Substitutions in an antibody Fv against a bacterial GTP-binding protein

The target is a bacterial protein annotated as a GTP-binding protein, and the sequence used here may be just one domain of it. The site takes in its N-terminus, two helical stretches and the loop between them.

Target sequence: MQVDHHDLAHEFPEFKDEIYKLKISSTHFARLFDEYERTEREVHRIEVEDVPVSDILIEDLKKKRLHLKDEIYALLRNGGVPAH

Starting Fv: VH: QVQLVESGGGVVRPGRSLRLSCAASGFAVSTKSMNWVRQAPGKGLEWVAYITKDGLYMYYRDSVKGRFTISRDDSKNTLYLQMNSLRTEDTAVYYCARNDRERGPIPGGVRYKVVWGLGTTVTVSS VL: DIVMTQSPLSLSVTPGEPASISCRSSQSVLDEFGANFLDWYLQKPGHSPQLLIYLASNRASGVPDRFSGSGSGTEYTLKISRVEAEDVGVYYCMQSLESSRTFGQGTKLEIK

Folding the sequences together gives this model.
């Protein structure tokens, strides 16, 4: 059974250069990037290792991952400036 | 009915190889993460190796890295442990074990168990 | 690797009395999302191990309610409220936070 990986390079291939730039130039982006990667690793681990956490916990993590992805996308589209 | 039956154990000299098999019935090995765990005579449990259910990641305890390989054959519904360059400290009963996460009776709940085989004995001696 | 240390290593209990086993990890096995990656196993004499408690406090399927688990971070406890003769065996804690799982040394429970 296959379980997909949702790392940011895979999710935003058209922004690879912007991701690299913002990781080194923006503390805010770097924090969001790190939090996304930690959240994604946890979701992936739960799914591939059959970790017996509740369905509520895994769904909350997936919602957090989606929210972080949306925030990261807004920064990538706006050149690193948060939307209001 | 879910069952795991290990085989392939035996007595061998140091430096030789053995391949352990874990034949599964009642489920497909490709749908569950699986482990090898060993127990030396009179000693405690020791995790050896683990394969994720997607079959893409394999992990090993440090003392067996490079010598042991976990694998599975989905068409034979069998988990394997290839053991090369055996040492006397590898002497143990070897168990395969399956992690099983299922939906519980309460919405959002979980039912969890680990299914173990009966074990197969490996003896490495001069 | 995370070292798991059990205490006591041997326990002799009168039937009907409570028992308590401690497990300490060399580093936290509580992940950043609030799950304690600590399981308890029982190996009865002559048998394969069986899961008792998963993620610190959840009973596995078919385990009697006299077994309970608690703890967080680096300190975990298995309790048996009333020991029965069938509870004889060796109890192990195990961490699964790291891909390299590790067991404690085991605690042998005997009937006095």
């Amino acid at each position: 059974m296959q379980v997909d990986h949702h790392d940011l390079a895979h999710e935003f291939p058209e922004f690879k250069d912007e991701i690299y730039k913002l990781k080194i130039s923006s503390t805010h982006f770097a924090r969001l990037f790190d939090e996304y990667e930690r959240t994604e690793r946890e979701v992936h681990r739960i799914e591939v290792e059959d970790v017996p956490v509740s369905d509520i916990l895994i769904e909350d993590l997936k919602k957090k991952r989606l929210h972080l992805k949306d925030e990261i996308y807004a920064l990538l589209r706006n050149g690193g400036v948060p939307a209001h | 009915q879910v069952q795991l039956v290990e085989s392939g154990g035996g007595v061998v000299r140091p430096g030789r190889s053995l391949r352990l098999s874990c034949a599964a019935s009642g489920f497909a090995v490709s749908t569950k993460s699986m482990n090898w765990v060993r127990q030396a005579p009179g000693k405690g449990l020791e995790w050896v190796a683990y394969i994720t259910k997607d079959g893409l990641y394999m992990y090993y305890r440090d003392s067996v890295k490079g010598r042991f390989t976990i694998s599975r054959d989905d068409s034979k519904n069998t988990l394997y442990l290839q053991m090369n360059s055996l040492r006397t400290e590898d002497t143990a009963v070897y168990y395969c074990a399956r992690n099983d996460r299922e939906r519980g009776p309460i919405p959002g709940g979980v039912r969890y168990k680990v299914v173990w085989g009966l074990g197969t004995t490996v003896t490495v001696s001069s | 690797d995370i070292v798991m240390t059990q205490s006591p290593l041997s326990l002799s209990v009168t039937p009907g009395e409570p028992a308590s086993i401690s497990c300490r990890s060399s580093q936290s096995v509580l992940d950043e999302f609030g799950a304690n990656f600590l399981d308890w196993y029982l190996q009865k004499p002559g048998h394969s191990p069986q899961l008792l408690i998963y993620l610190a406090s959840n009973r596995a399927s078919g385990v009697p309610d006299r077994f309970s688990g608690s703890g967080s971070g680096t300190e975990y406890t298995l309790k048996i409220s009333r020991v029965e003769a069938e509870d004889v065996g060796v109890y192990y804690c195990m961490q699964s936070l790291e891909s390299s799982r590790t067991f404690g040394q085991g605690t042998k429970l005997e009937i006095k």

Residues are numbered sequentially along each chain, and binder residues are marked VH or VL. On the target, the first helical stretch of the site runs from Arg38 to Glu49, the loop from Asp50 to Ser54, and the second helical stretch from Asp55 to Lys64. All structures and binding effects here are model predictions, not experimental findings. Each mutant is built on and compared with the current lead, which at first is the starting Fv.

My read on VH Ser33→Phe is that it probably brings a large loss in predicted affinity. In the starting Fv, this CDR-H1 serine rests against target Glu49 and hydrogen-bonds to its backbone and to target Asp50. Phenylalanine has no hydroxyl and needs much more room, which may disrupt that arrangement, but the mutant cannot be placed reliably on the target, so its contacts are unknown. The starting Fv remains the current lead.

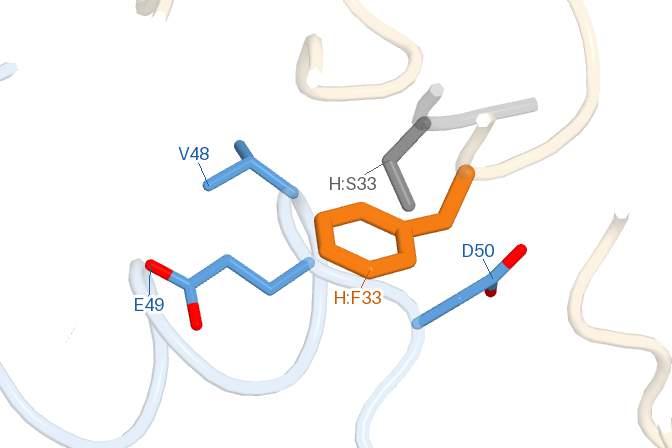
VH Ser33→Phe beside target Val48, Glu49 and Asp50, with the old side chain in gray, the new one in orange and target residues in blue. Dashes in these pictures mark polar contacts in a single prediction; only those that persist from model to model count as bonds in the text.

The binder next receives VL Asp31→Asn, and the predicted outcome for binding is an improvement. The aspartate, in CDR-L1, holds a negative charge close to target Glu42. Asparagine is nearly the same size but neutral, and its amide hydrogen-bonds to that glutamate. The gain plausibly comes from turning a repulsion into an attraction with little change in shape. This mutant becomes the current lead.

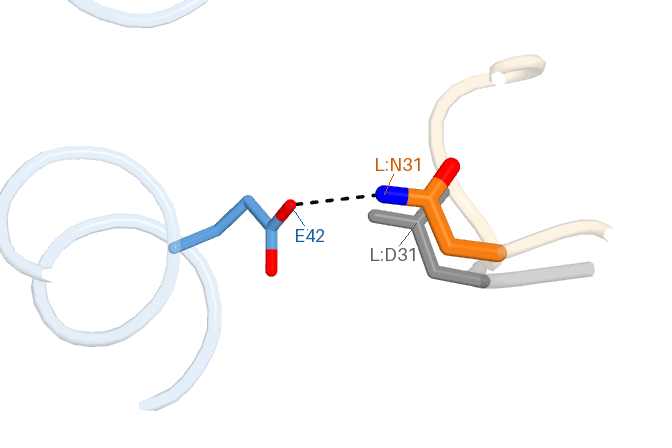
VL Asp31→Asn beside target Glu42.

Following VL Phe37→Tyr, the complex is predicted to be more stable. The CDR-L1 phenylalanine lies against target Arg45 and Val51. Tyrosine keeps both contacts and adds a hydrogen bond to target Glu42, so its hydroxyl appears to gain a polar partner at no cost to the ring's packing. The substitution joins VL Asn31 in the current lead.

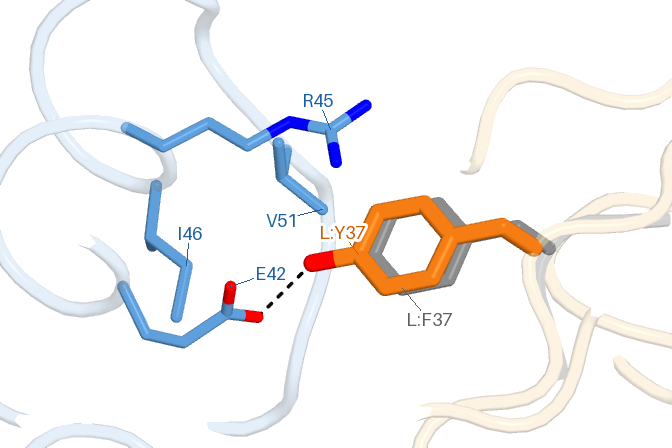
VL Phe37→Tyr among target Glu42, Arg45, Ile46 and Val51.

It would seem that VL Tyr54→Glu leaves predicted affinity far lower. This framework tyrosine sits against target Pro52, and aromatic faces generally pair well with proline rings. The mutant yields no trustworthy model of the complex. A reasonable inference is that glutamate both removes the ring and brings negative charge toward an already acidic stretch of the target. The tyrosine stays.

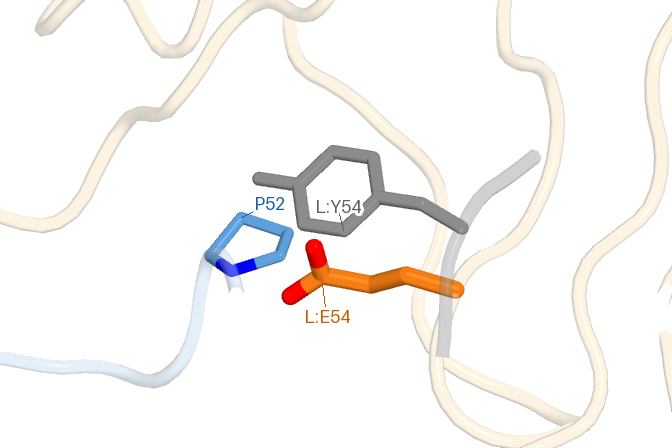
VL Tyr54→Glu near target Pro52, with the mutant laid onto the earlier design's pose.

The predicted interface for VL Tyr37→Glu is likely far worse than that of the current lead. Tyrosine here hydrogen-bonds to target Glu42 and covers target Arg45 and Val51, whereas the glutamate mutant has no dependable binding geometry. One might expect glutamate to pair with the arginine, but losing the ring and approaching target Glu42 with a like charge probably outweigh any such attraction. VL Tyr37 is retained.

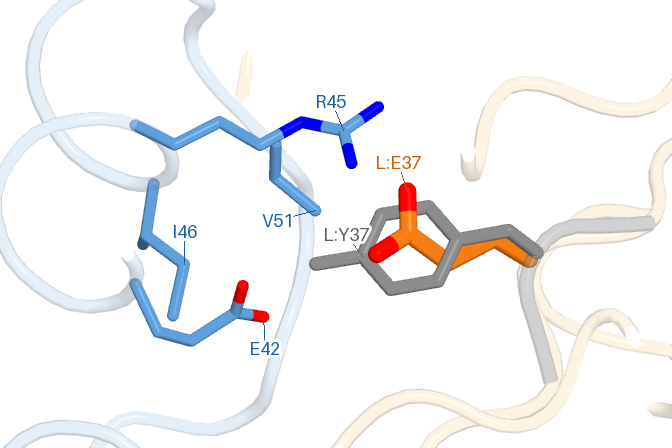
VL Tyr37→Glu laid onto the earlier design's pose, with target Glu42, Arg45, Ile46 and Val51.

I read VL Phe33→Thr as a probable loss in computed affinity. This CDR-L1 phenylalanine spans both helical stretches, touching target Arg38, Thr39, Glu42 and Leu61. Threonine reaches only the last two. Elsewhere, VH Arg103 gains a salt bridge to target Asp55 and VH Val110 gains contact with target Ser54, but these apparently do not make up for the ring's broad coverage. The current lead is unchanged.

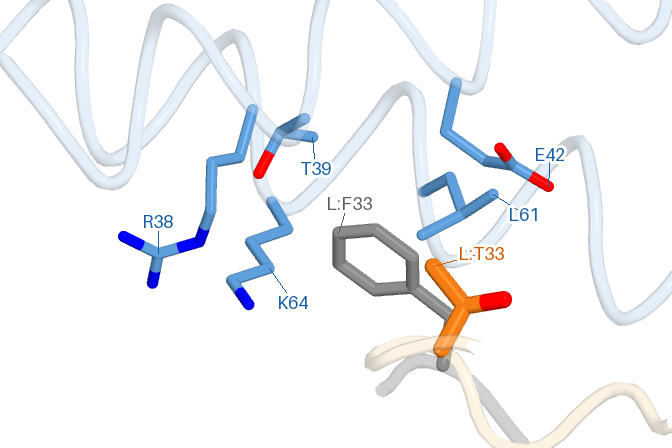
VL Phe33→Thr among target Arg38, Thr39, Glu42, Leu61 and Lys64.

VH Ser33→Phe is made again, now alongside VL Asn31 and VL Tyr37, and the predicted outcome is an improvement. In this background the serine still touches target Glu49 and bonds to its backbone, but it has no hydrogen bonds to target Asp50. Phenylalanine keeps only the packing against target Glu49. Meanwhile, VH Tyr50 stops packing against that residue, and VH Lys53 loses a hydrogen bond to the backbone of target Glu47.

These contacts do not explain the gain, although the serine may now have less to lose than it did in the starting Fv. The same substitution can thus have opposite predicted effects after changes on the other chain. VH Phe33 enters the current lead.

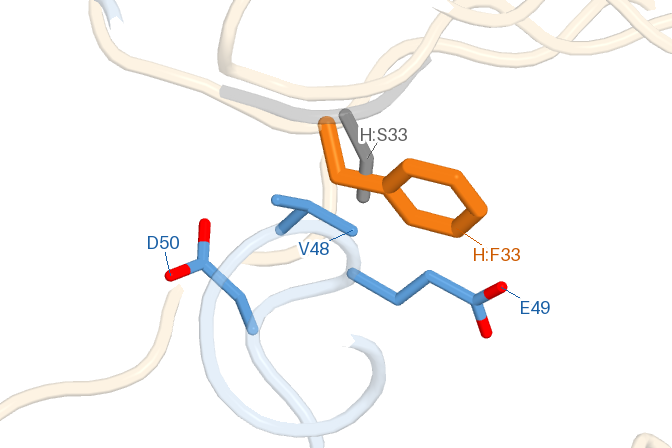
VH Ser33→Phe with target Val48, Glu49 and Asp50.

After VL Glu32→Tyr, the modelled complex is less stable. The CDR-L1 glutamate both lies along target Arg38 and forms a salt bridge with it. Tyrosine preserves the packing but cannot supply the charge, which suggests that the ion pair itself matters. Compare neighboring VL position 31, where an acid faces target Glu42 and is better replaced: the value of a charge seems to depend on its immediate partner. VL Glu32 stays.

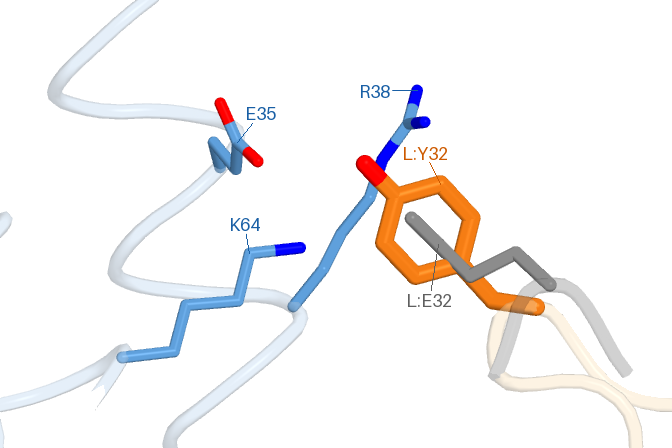
VL Glu32→Tyr near target Glu35, Arg38 and Lys64.

VL Tyr54→Ala appears to leave predicted affinity lower. Alanine only grazes target Pro52, where tyrosine packs against it, and VH Val110 loses its contact with that proline too. Since alanine adds no charge, this points to a contribution from the tyrosine side chain itself, and the larger loss with glutamate may reflect an added electrostatic cost. The substitution is set aside.

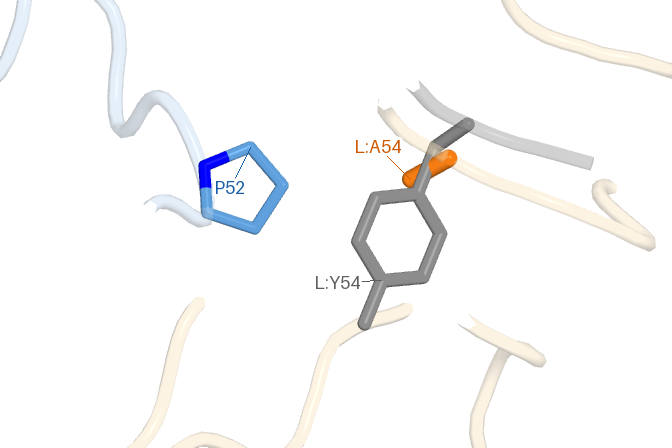
VL Tyr54→Ala beside target Pro52.

For VH Leu56→Lys, the predicted interface is likely about as good as that of the current lead. Either side chain at this CDR-H2 position makes only glancing contact with target Gln2. With so little interaction, even a switch from hydrophobic to charged seems to matter little. The current lead keeps its leucine.

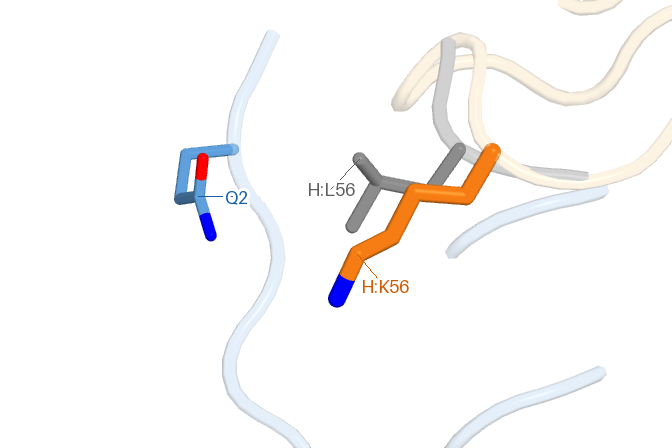
VH Leu56→Lys near target Gln2.

My read on VL Phe33→Glu is a probable large loss in predicted affinity. The ring that covers target Arg38, Thr39, Glu42 and Leu61 is gone, and no reliable bound arrangement emerges. Threonine already suggests a cost for shrinking this side chain. Glutamate probably adds to it by placing a carboxylate near target Glu42 and the hydrophobic target Leu61. The phenylalanine is kept.

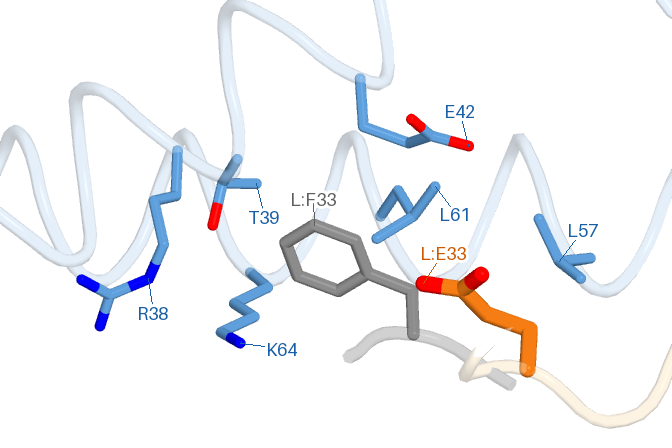
VL Phe33→Glu among target Arg38, Thr39, Glu42, Leu57, Leu61 and Lys64.

The binder is altered by VH Arg101→Lys, and the predicted outcome is essentially no change. This CDR-H3 arginine rests on target Asp50 and Pro52, hydrogen-bonds to the backbone of target Val51 and Val53, and forms a salt bridge with target Asp55. Lysine keeps the packing and the bond to target Val51 but loses the rest. Nearby VH Arg103 takes up a salt bridge to target Asp55, which may compensate. The current lead stands.

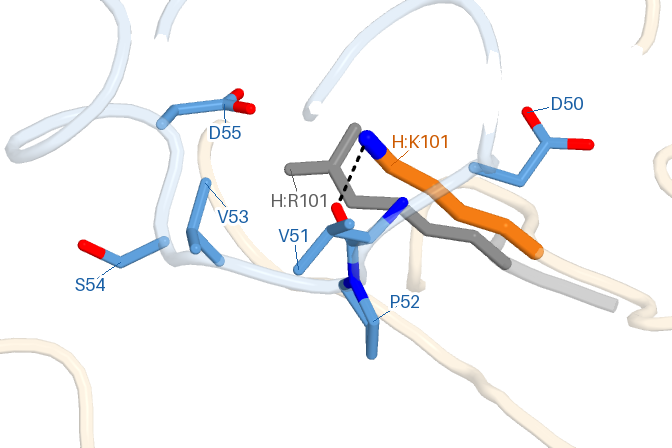
VH Arg101→Lys along target residues Asp50 to Asp55.

Following VH Arg101→Val, the complex is expected to be about equally stable. Valine still meets target Asp50 and Pro52 but makes none of the arginine's polar bonds. This time VH Arg103 hydrogen-bonds to the backbone of target Val51 and Val53, and VH Phe33 gains contact with target Asp50. A well-connected residue can apparently be replaceable when its neighbors can take over its work. With no advantage to valine, the arginine remains.

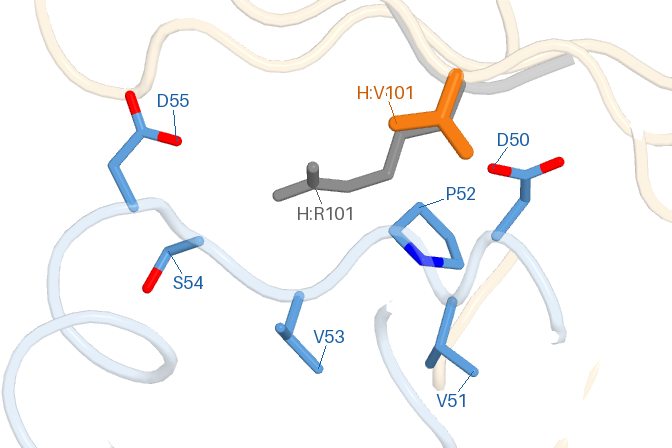
VH Arg101→Val along target residues Asp50 to Asp55.

It would seem that VH Tyr112→Asp leaves computed affinity much lower. The CDR-H3 tyrosine leans on target Pro52, while aspartate makes no consistent target contact, and the Fv shifts on the site. VH Lys53 loses its backbone hydrogen bond and packing with target Val48, and VH Tyr57 leaves target His44. New contacts form from VH Phe33, VH Tyr50 and VL Ala35 to target Asp50, Glu49 and Leu57, respectively. The ring may help hold the whole Fv in position, though its loss cannot be separated here from the added charge. The tyrosine is retained.

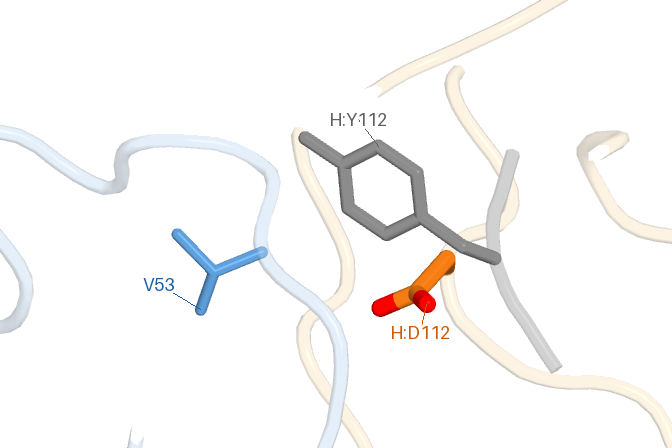
VH Tyr112→Asp near target Val53, with the earlier binder laid onto the mutant's pose.

The predicted interface for VL Ala35→Ile is likely better than that of the current lead. This CDR-L1 alanine has no lasting contact with the target, whereas isoleucine reaches target Val53 and Leu57. The longer, branched side chain probably buries a hydrophobic patch that a methyl group leaves uncovered. The substitution is carried forward.

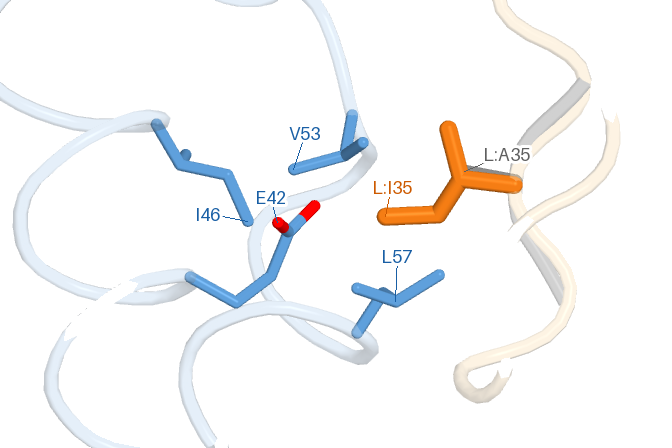
VL Ala35→Ile among target Glu42, Ile46, Val53 and Leu57.

The best design overall carries VH Ser33→Phe + VL Asp31→Asn + VL Ala35→Ile + VL Phe37→Tyr. It is predicted to bind far better than the starting Fv, and its interface is modelled with confidence.

Final Fv: VH: QVQLVESGGGVVRPGRSLRLSCAASGFAVSTKFMNWVRQAPGKGLEWVAYITKDGLYMYYRDSVKGRFTISRDDSKNTLYLQMNSLRTEDTAVYYCARNDRERGPIPGGVRYKVVWGLGTTVTVSS VL: DIVMTQSPLSLSVTPGEPASISCRSSQSVLNEFGINYLDWYLQKPGHSPQLLIYLASNRASGVPDRFSGSGSGTEYTLKISRVEAEDVGVYYCMQSLESSRTFGQGTKLEIK

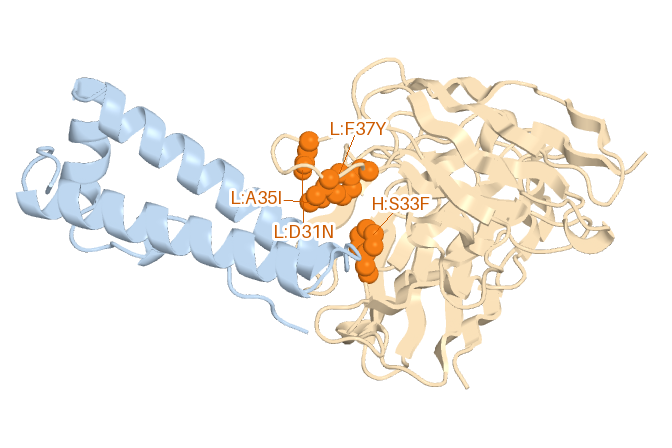
The whole final complex, with the target in pale blue, the binder in pale orange and the side chains that differ from the start as orange spheres.

Against this target, the predictions favor a CDR-L1 closely matched to the helical surface. Target Glu42 is best met by neutral hydrogen-bond donors, VL Asn31 and Tyr37, and target Arg38 by the acid VL Glu32. An aromatic ring at VL position 33 spans the helices, and a larger aliphatic side chain at VL position 35 covers target Val53 and Leu57. At the target's loop, the predictions favor keeping both VL Tyr54 and VH Tyr112 against target Pro52.

Phenylalanine at VH position 33, beside target Glu49, is favored once VL Asn31 and Tyr37 are present, but strongly disfavored in the starting Fv. VH position 56 tolerates lysine, and VH position 101 tolerates lysine or valine, perhaps because VH Arg103 can step in. The changes to avoid are shrinking the rings at VL positions 33 and 54, giving up the salt bridge to target Arg38, placing an acid opposite target Glu42 and, most of all, replacing an interface aromatic with an acid, which brings a large predicted loss everywhere it is tried.